The target is a short-chain dehydrogenase from Vibrionaceae: MKILIIGASKGLGFYLSHHFQDAEVYTISRIKIDSEGINAYQVDVSPDKNPDYSFLHGVKFDLIVYLASLWGESAQLKTSELVNFLNVGPIGYLNVINELIDMGSVNEKCKIVSIGSTAEISESRQYPAFKISKKLLNEISKNLQSIHKNLNFTHFTMGGIGEGRIENSSVAQIINNIISLDENTVVSHITLKSNDDV

The starting binder is a nanobody, numbered sequentially along its chain: QVKLQESGGGLVQPGESLTLSCAVSVRNLDEYPLGWYRQAPGKQREMVASIFLGVHTKYLDSVKGRFTVSRDNTKNTVKLQMNSLKPEDTAIYYCNAVYFLLFSDEHYWGQGTQVTVSS

All structures and binding outcomes here are computational predictions, and none has been measured.

What happens when the starting nanobody receives V55T and H56Y in CDR2 and F103Y in CDR3?

Result: The design ranks better and becomes the reference. Thr55 adds a hydrogen bond to target Gln21, and Tyr56 reaches that residue while still bonding to the backbone of target His18. Tyr103 keeps the ring's place against target Ser69, Trp71 and Phe130, and its hydroxyl bonds to Lys134. Adding polar bonds without losing packing may explain the gain, but no single swap can be credited.

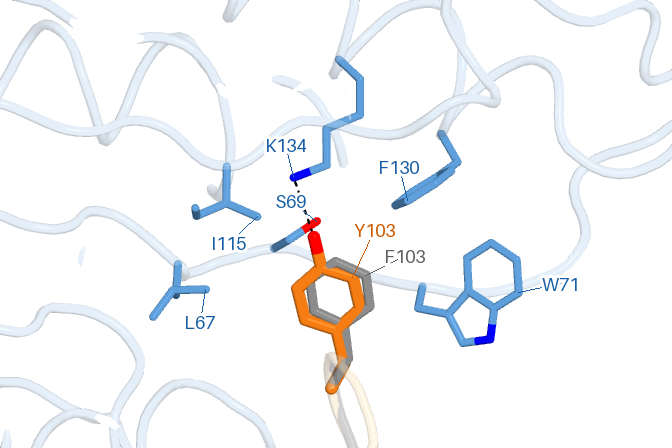
F103Y beside target Ser69, Trp71, Phe130 and Lys134, with the old side chain gray, the new one orange and target residues blue. These views use one predicted model apiece and draw its polar contacts as dashes; only those that persist from model to model count as bonds in the text.

How does Y32H in CDR1 fare?

Result: It ranks better and is carried forward. Tyr32 hydrogen-bonded to target Glu163, whereas the shorter His32 has no lasting contact. Binder Tyr99 now leans against Glu163, but other hydrogen bonds disappear, so the contacts do not explain the gain.

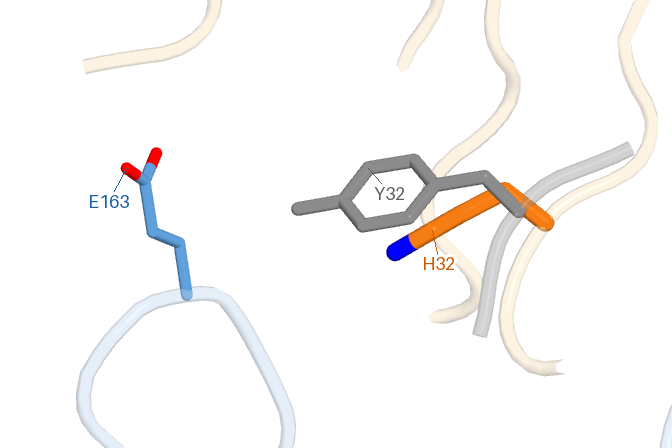
Y32H with target Glu163.

What does P33L in CDR1 do?

Result: The predicted effect is positive, and Leu33 joins the reference. Neither residue contacts the target consistently, but binder Tyr56 shifts from target Gln21 to Phe14 and Ser35. Replacing the rigid proline may help indirectly, by letting nearby residues settle differently.

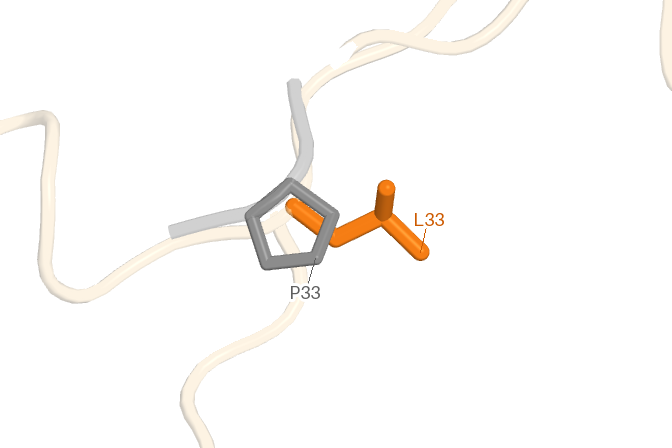
P33L, with no target residue close enough to be drawn.

What if H32Y now restores the tyrosine?

Result: The design ranks about the same, so His32 stays. The hydrogen bond to target Glu163 returns without a clear benefit. Histidine's earlier advantage seems to depend on its surroundings.

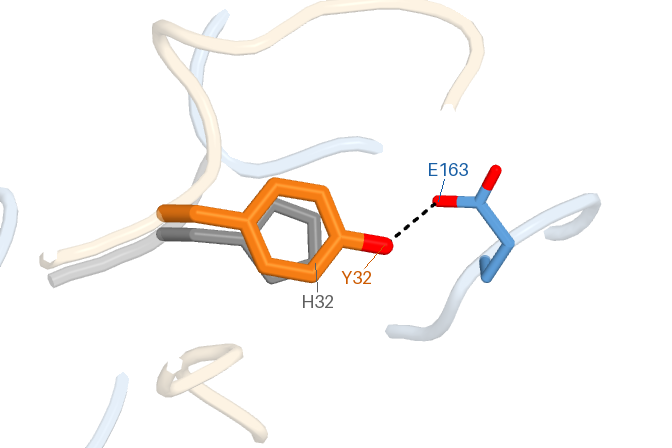
H32Y with target Glu163.

How do D30S in CDR1, T57R in CDR2 and Y99A in CDR3 fare together?

Result: This design ranks better and becomes the reference. Position 30 only grazes target Tyr15 before and after, and position 57 makes no lasting contact. Ala99 gives up the tyrosine's contacts with target Ile161 and Gly162, while binder Leu33 now meets target Phe14. Removing a bulky ring may let the loops sit closer, though the swaps' contributions cannot be separated.

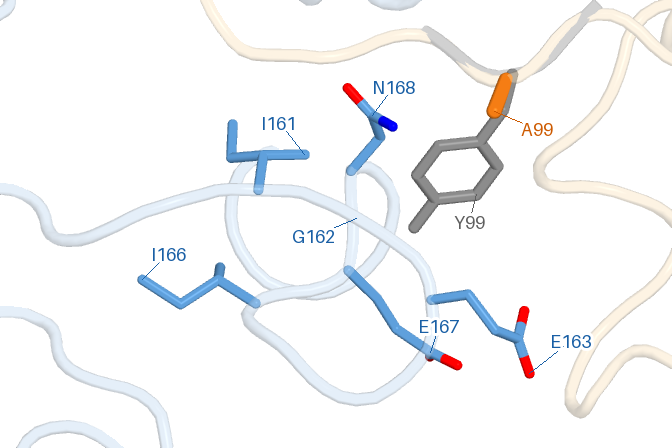
Y99A with target Ile161, Gly162, Glu163 and Asn168.

Binder Glu31 in CDR1 lies near the like charge of target Glu167, so what does E31T do?

Result: The swap is predicted to be harmful. Glu31 hydrogen-bonds to the backbone and side chains of target Asn168 and Ser169, while the shorter Thr31 only rests against Tyr15. Those bonds probably outweigh any repulsion, and the reference keeps Glu31.

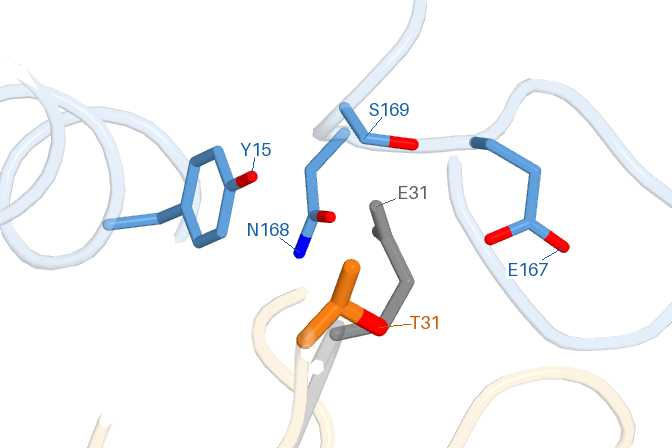
E31T with target Tyr15, Glu167, Asn168 and Ser169.

What is the effect of L101S in CDR3?

Result: It is predicted to be harmless, with no gain to carry forward. Both residues hydrogen-bond to target Leu12, backbone to backbone, which may be why the leucine side chain is dispensable.

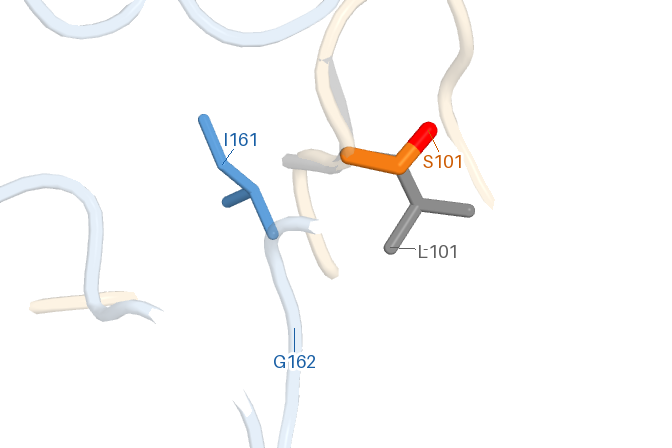
L101S with target Ile161 and Gly162.

What follows from R27P, Y56V and F100L, one in each CDR?

Result: The design ranks far worse and is dropped. Proline has no backbone NH, and Pro27 loses the arginine's backbone bond and packing with target Glu163. The small Val56 loses the tyrosine's contacts with target Phe14, His18 and Ser35. Leu100 keeps the phenylalanine's partners, target Gly11, Phe14, Tyr15 and Asn168. The losses at 27 and 56 are plausible causes, but neither is isolated.

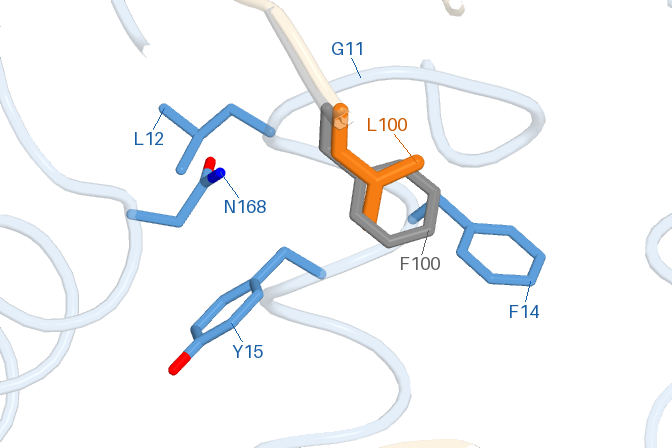
F100L with target Gly11, Leu12, Phe14, Tyr15 and Asn168.

How does the reference respond to V26I and R27I in CDR1 with S104H in CDR3?

Result: The predicted effect is negative, so the reference stands. Ile26 is looser against target Glu163 than valine was, Ile27 keeps the arginine's contacts, and His104, like serine, only skims the target. Losing a positive charge near target Glu163 and Glu167 might matter, but the contacts say little.

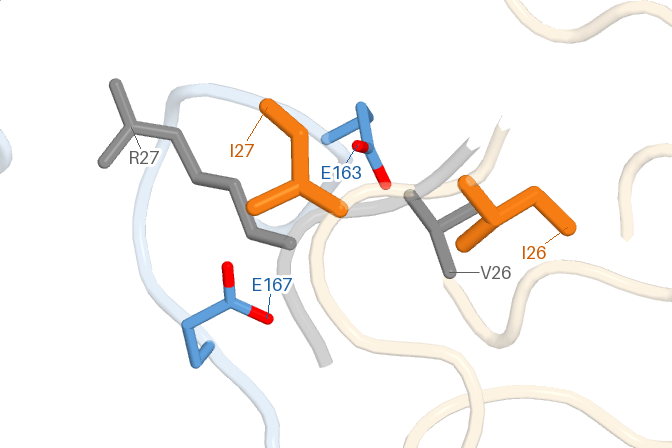
R27I and V26I with target Glu163 and Glu167.

Does the isomer swap L33I matter?

Result: It ranks worse, and Leu33 stays. Both side chains meet target Phe14, but binder Arg27 stops resting against target Glu163. Isoleucine branches closer to the backbone, which may nudge CDR1 out of place.

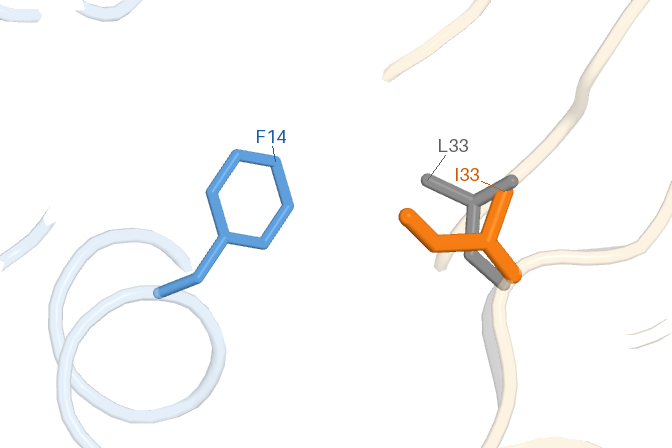
L33I with target Phe14.

What happens with L102N in CDR3?

Result: The predicted effect is neutral, and the reference is unchanged. Leu102 lies against target Leu12 and Ile161, with a backbone bond to Leu12. Asn102 instead bonds to the backbone of target Gly159 and Ile161, apparently an even trade of hydrophobic for polar contact.

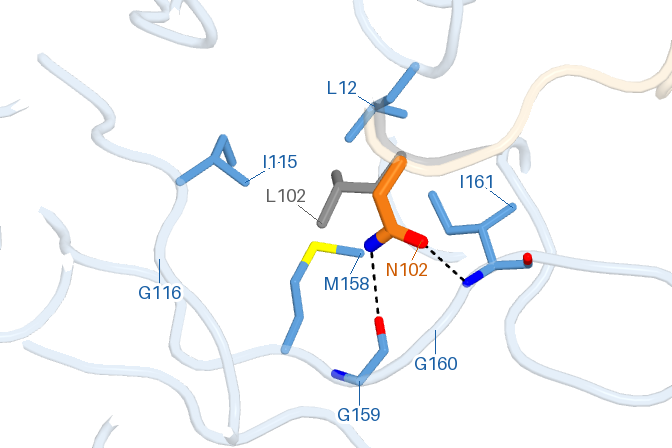
L102N with target Leu12, Gly159, Gly160 and Ile161.

What comes of V26K in CDR1 with L101F and S104Q in CDR3?

Result: The combination ranks worse and is set aside. Lys26 forms a salt bridge with target Glu163, Phe101 adds packing with target Gly162 and Glu163, and Gln104 remains peripheral. However, binder Arg27 loses its hold on Glu163, suggesting that the new contacts displace a more useful arrangement.

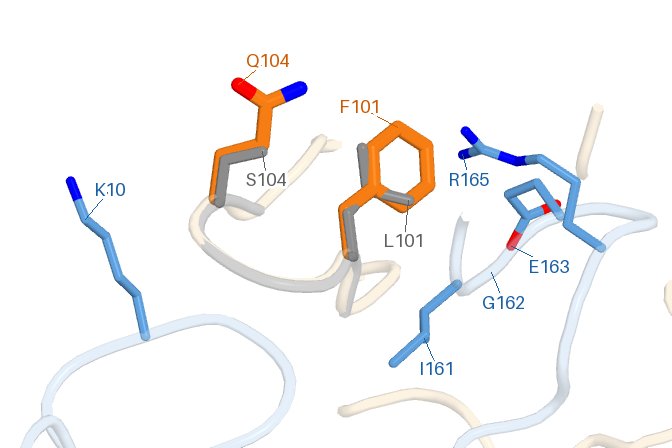
L101F and S104Q with target Lys10, Ile161, Gly162 and Glu163.

How do F52L and T55V in CDR2 fare with S104G in CDR3?

Result: Together they are predicted to be harmful and are not kept. Leu52 retains target Phe14 and His18 but loses Tyr15. Val55 sits closer against target Gln21, and Gly104 stays marginal. Binder Leu33 and Tyr56 leave target Phe14, and binder Lys58 loses its salt bridge to target Asp34. A looser fit along this aromatic helix is a possible cause.

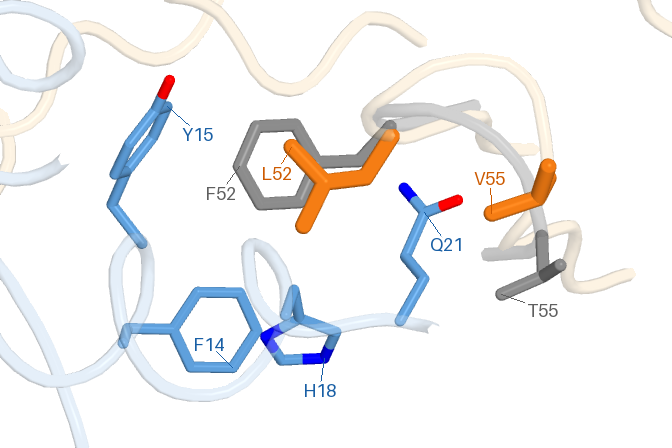
F52L and T55V with target Phe14, Tyr15, His18 and Gln21.

What does N28G in CDR1 do?

Result: The design ranks worse, so Asn28 remains. The asparagine only brushes target Glu167 and Ser169, but with glycine, binder Glu31 loses a hydrogen bond to target Asn168. A more flexible loop may position Glu31 less well.

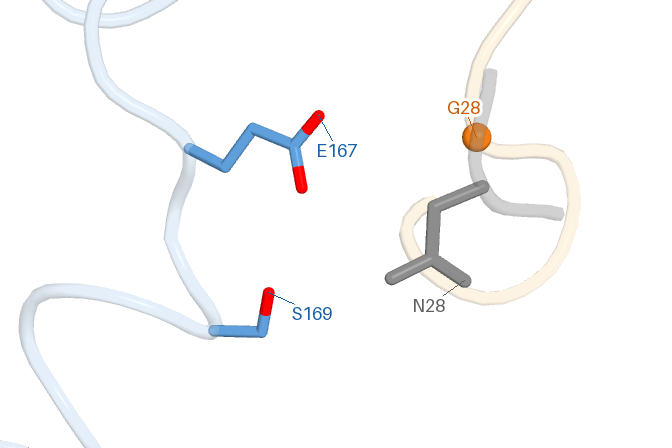
N28G with target Glu167 and Ser169.

How does L53M in CDR2 compare?

Result: It ranks level with the reference, which keeps Leu53. Leucine touches target His18, and the longer methionine also reaches Tyr15 and His19. The wider contact brings no predicted gain.

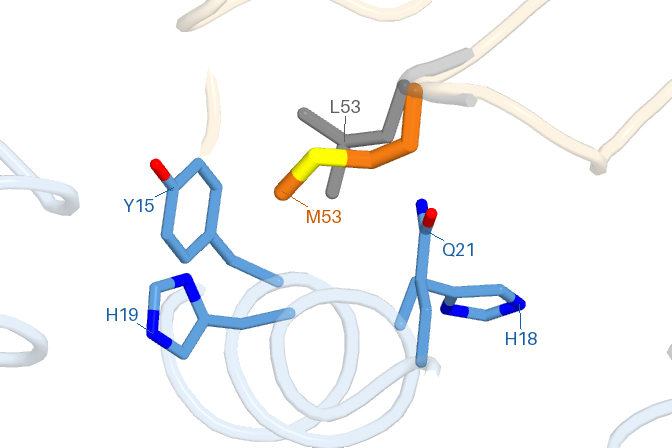
L53M with target Tyr15, His18, His19 and Gln21.

What about L33G in CDR1 with L53V and K58R in CDR2?

Result: The predicted effect is negative, and the swaps are discarded. Gly33 has no side chain to meet target Phe14, and binder Tyr56 leaves it too. Val53 touches target Tyr15 and His18, but binder Phe52 loses Tyr15. Arg58 keeps the charge yet loses the lysine's salt bridge and backbone bond with target Asp34. Any of these losses could contribute.

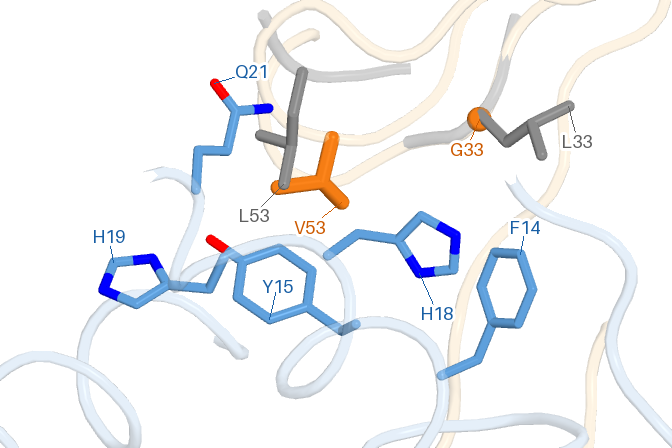
L53V and L33G with target Phe14, Tyr15, His18, His19 and Gln21.

The best design overall carries D30S, Y32H, P33L, V55T, H56Y, T57R, Y99A and F103Y. It ranks far better than the start, and its interface is predicted with confidence.

Its sequence is: QVKLQESGGGLVQPGESLTLSCAVSVRNLSEHLLGWYRQAPGKQREMVASIFLGTYRKYLDSVKGRFTVSRDNTKNTVKLQMNSLKPEDTAIYYCNAVAFLLYSDEHYWGQGTQVTVSS

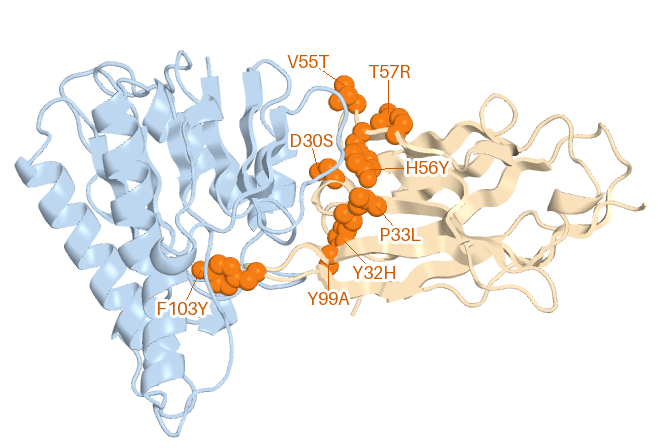
The final complex, with the target pale blue, the binder pale orange and side chains that differ from the start as orange spheres.

The predictions favor covering the target's Phe14, Tyr15 and His18 with aromatic and hydrophobic side chains: binder Leu33, Phe52, Leu53, Tyr56 and Phe100. Around these, they favor well-placed polar groups: binder Glu31 at target Asn168 and Ser169, Lys58 at target Asp34, Tyr103 at target Lys134, and the backbone of Arg27 at target Glu163. The binder's CDR3 also bonds to the backbone of target Gly11 and Leu12. Some of these residues were changed only in groups or not at all, so their individual worth is uncertain.

Binder position 32 accepts histidine or tyrosine, 53 methionine, 101 serine and 102 asparagine, and 99 needs no ring. The predictions argue against threonine at 31, glycine at 28 and isoleucine at 33. More tentatively, they disfavor proline at 27, smaller side chains at 52 and 56, and new contacts with target Glu163 that displace binder Arg27.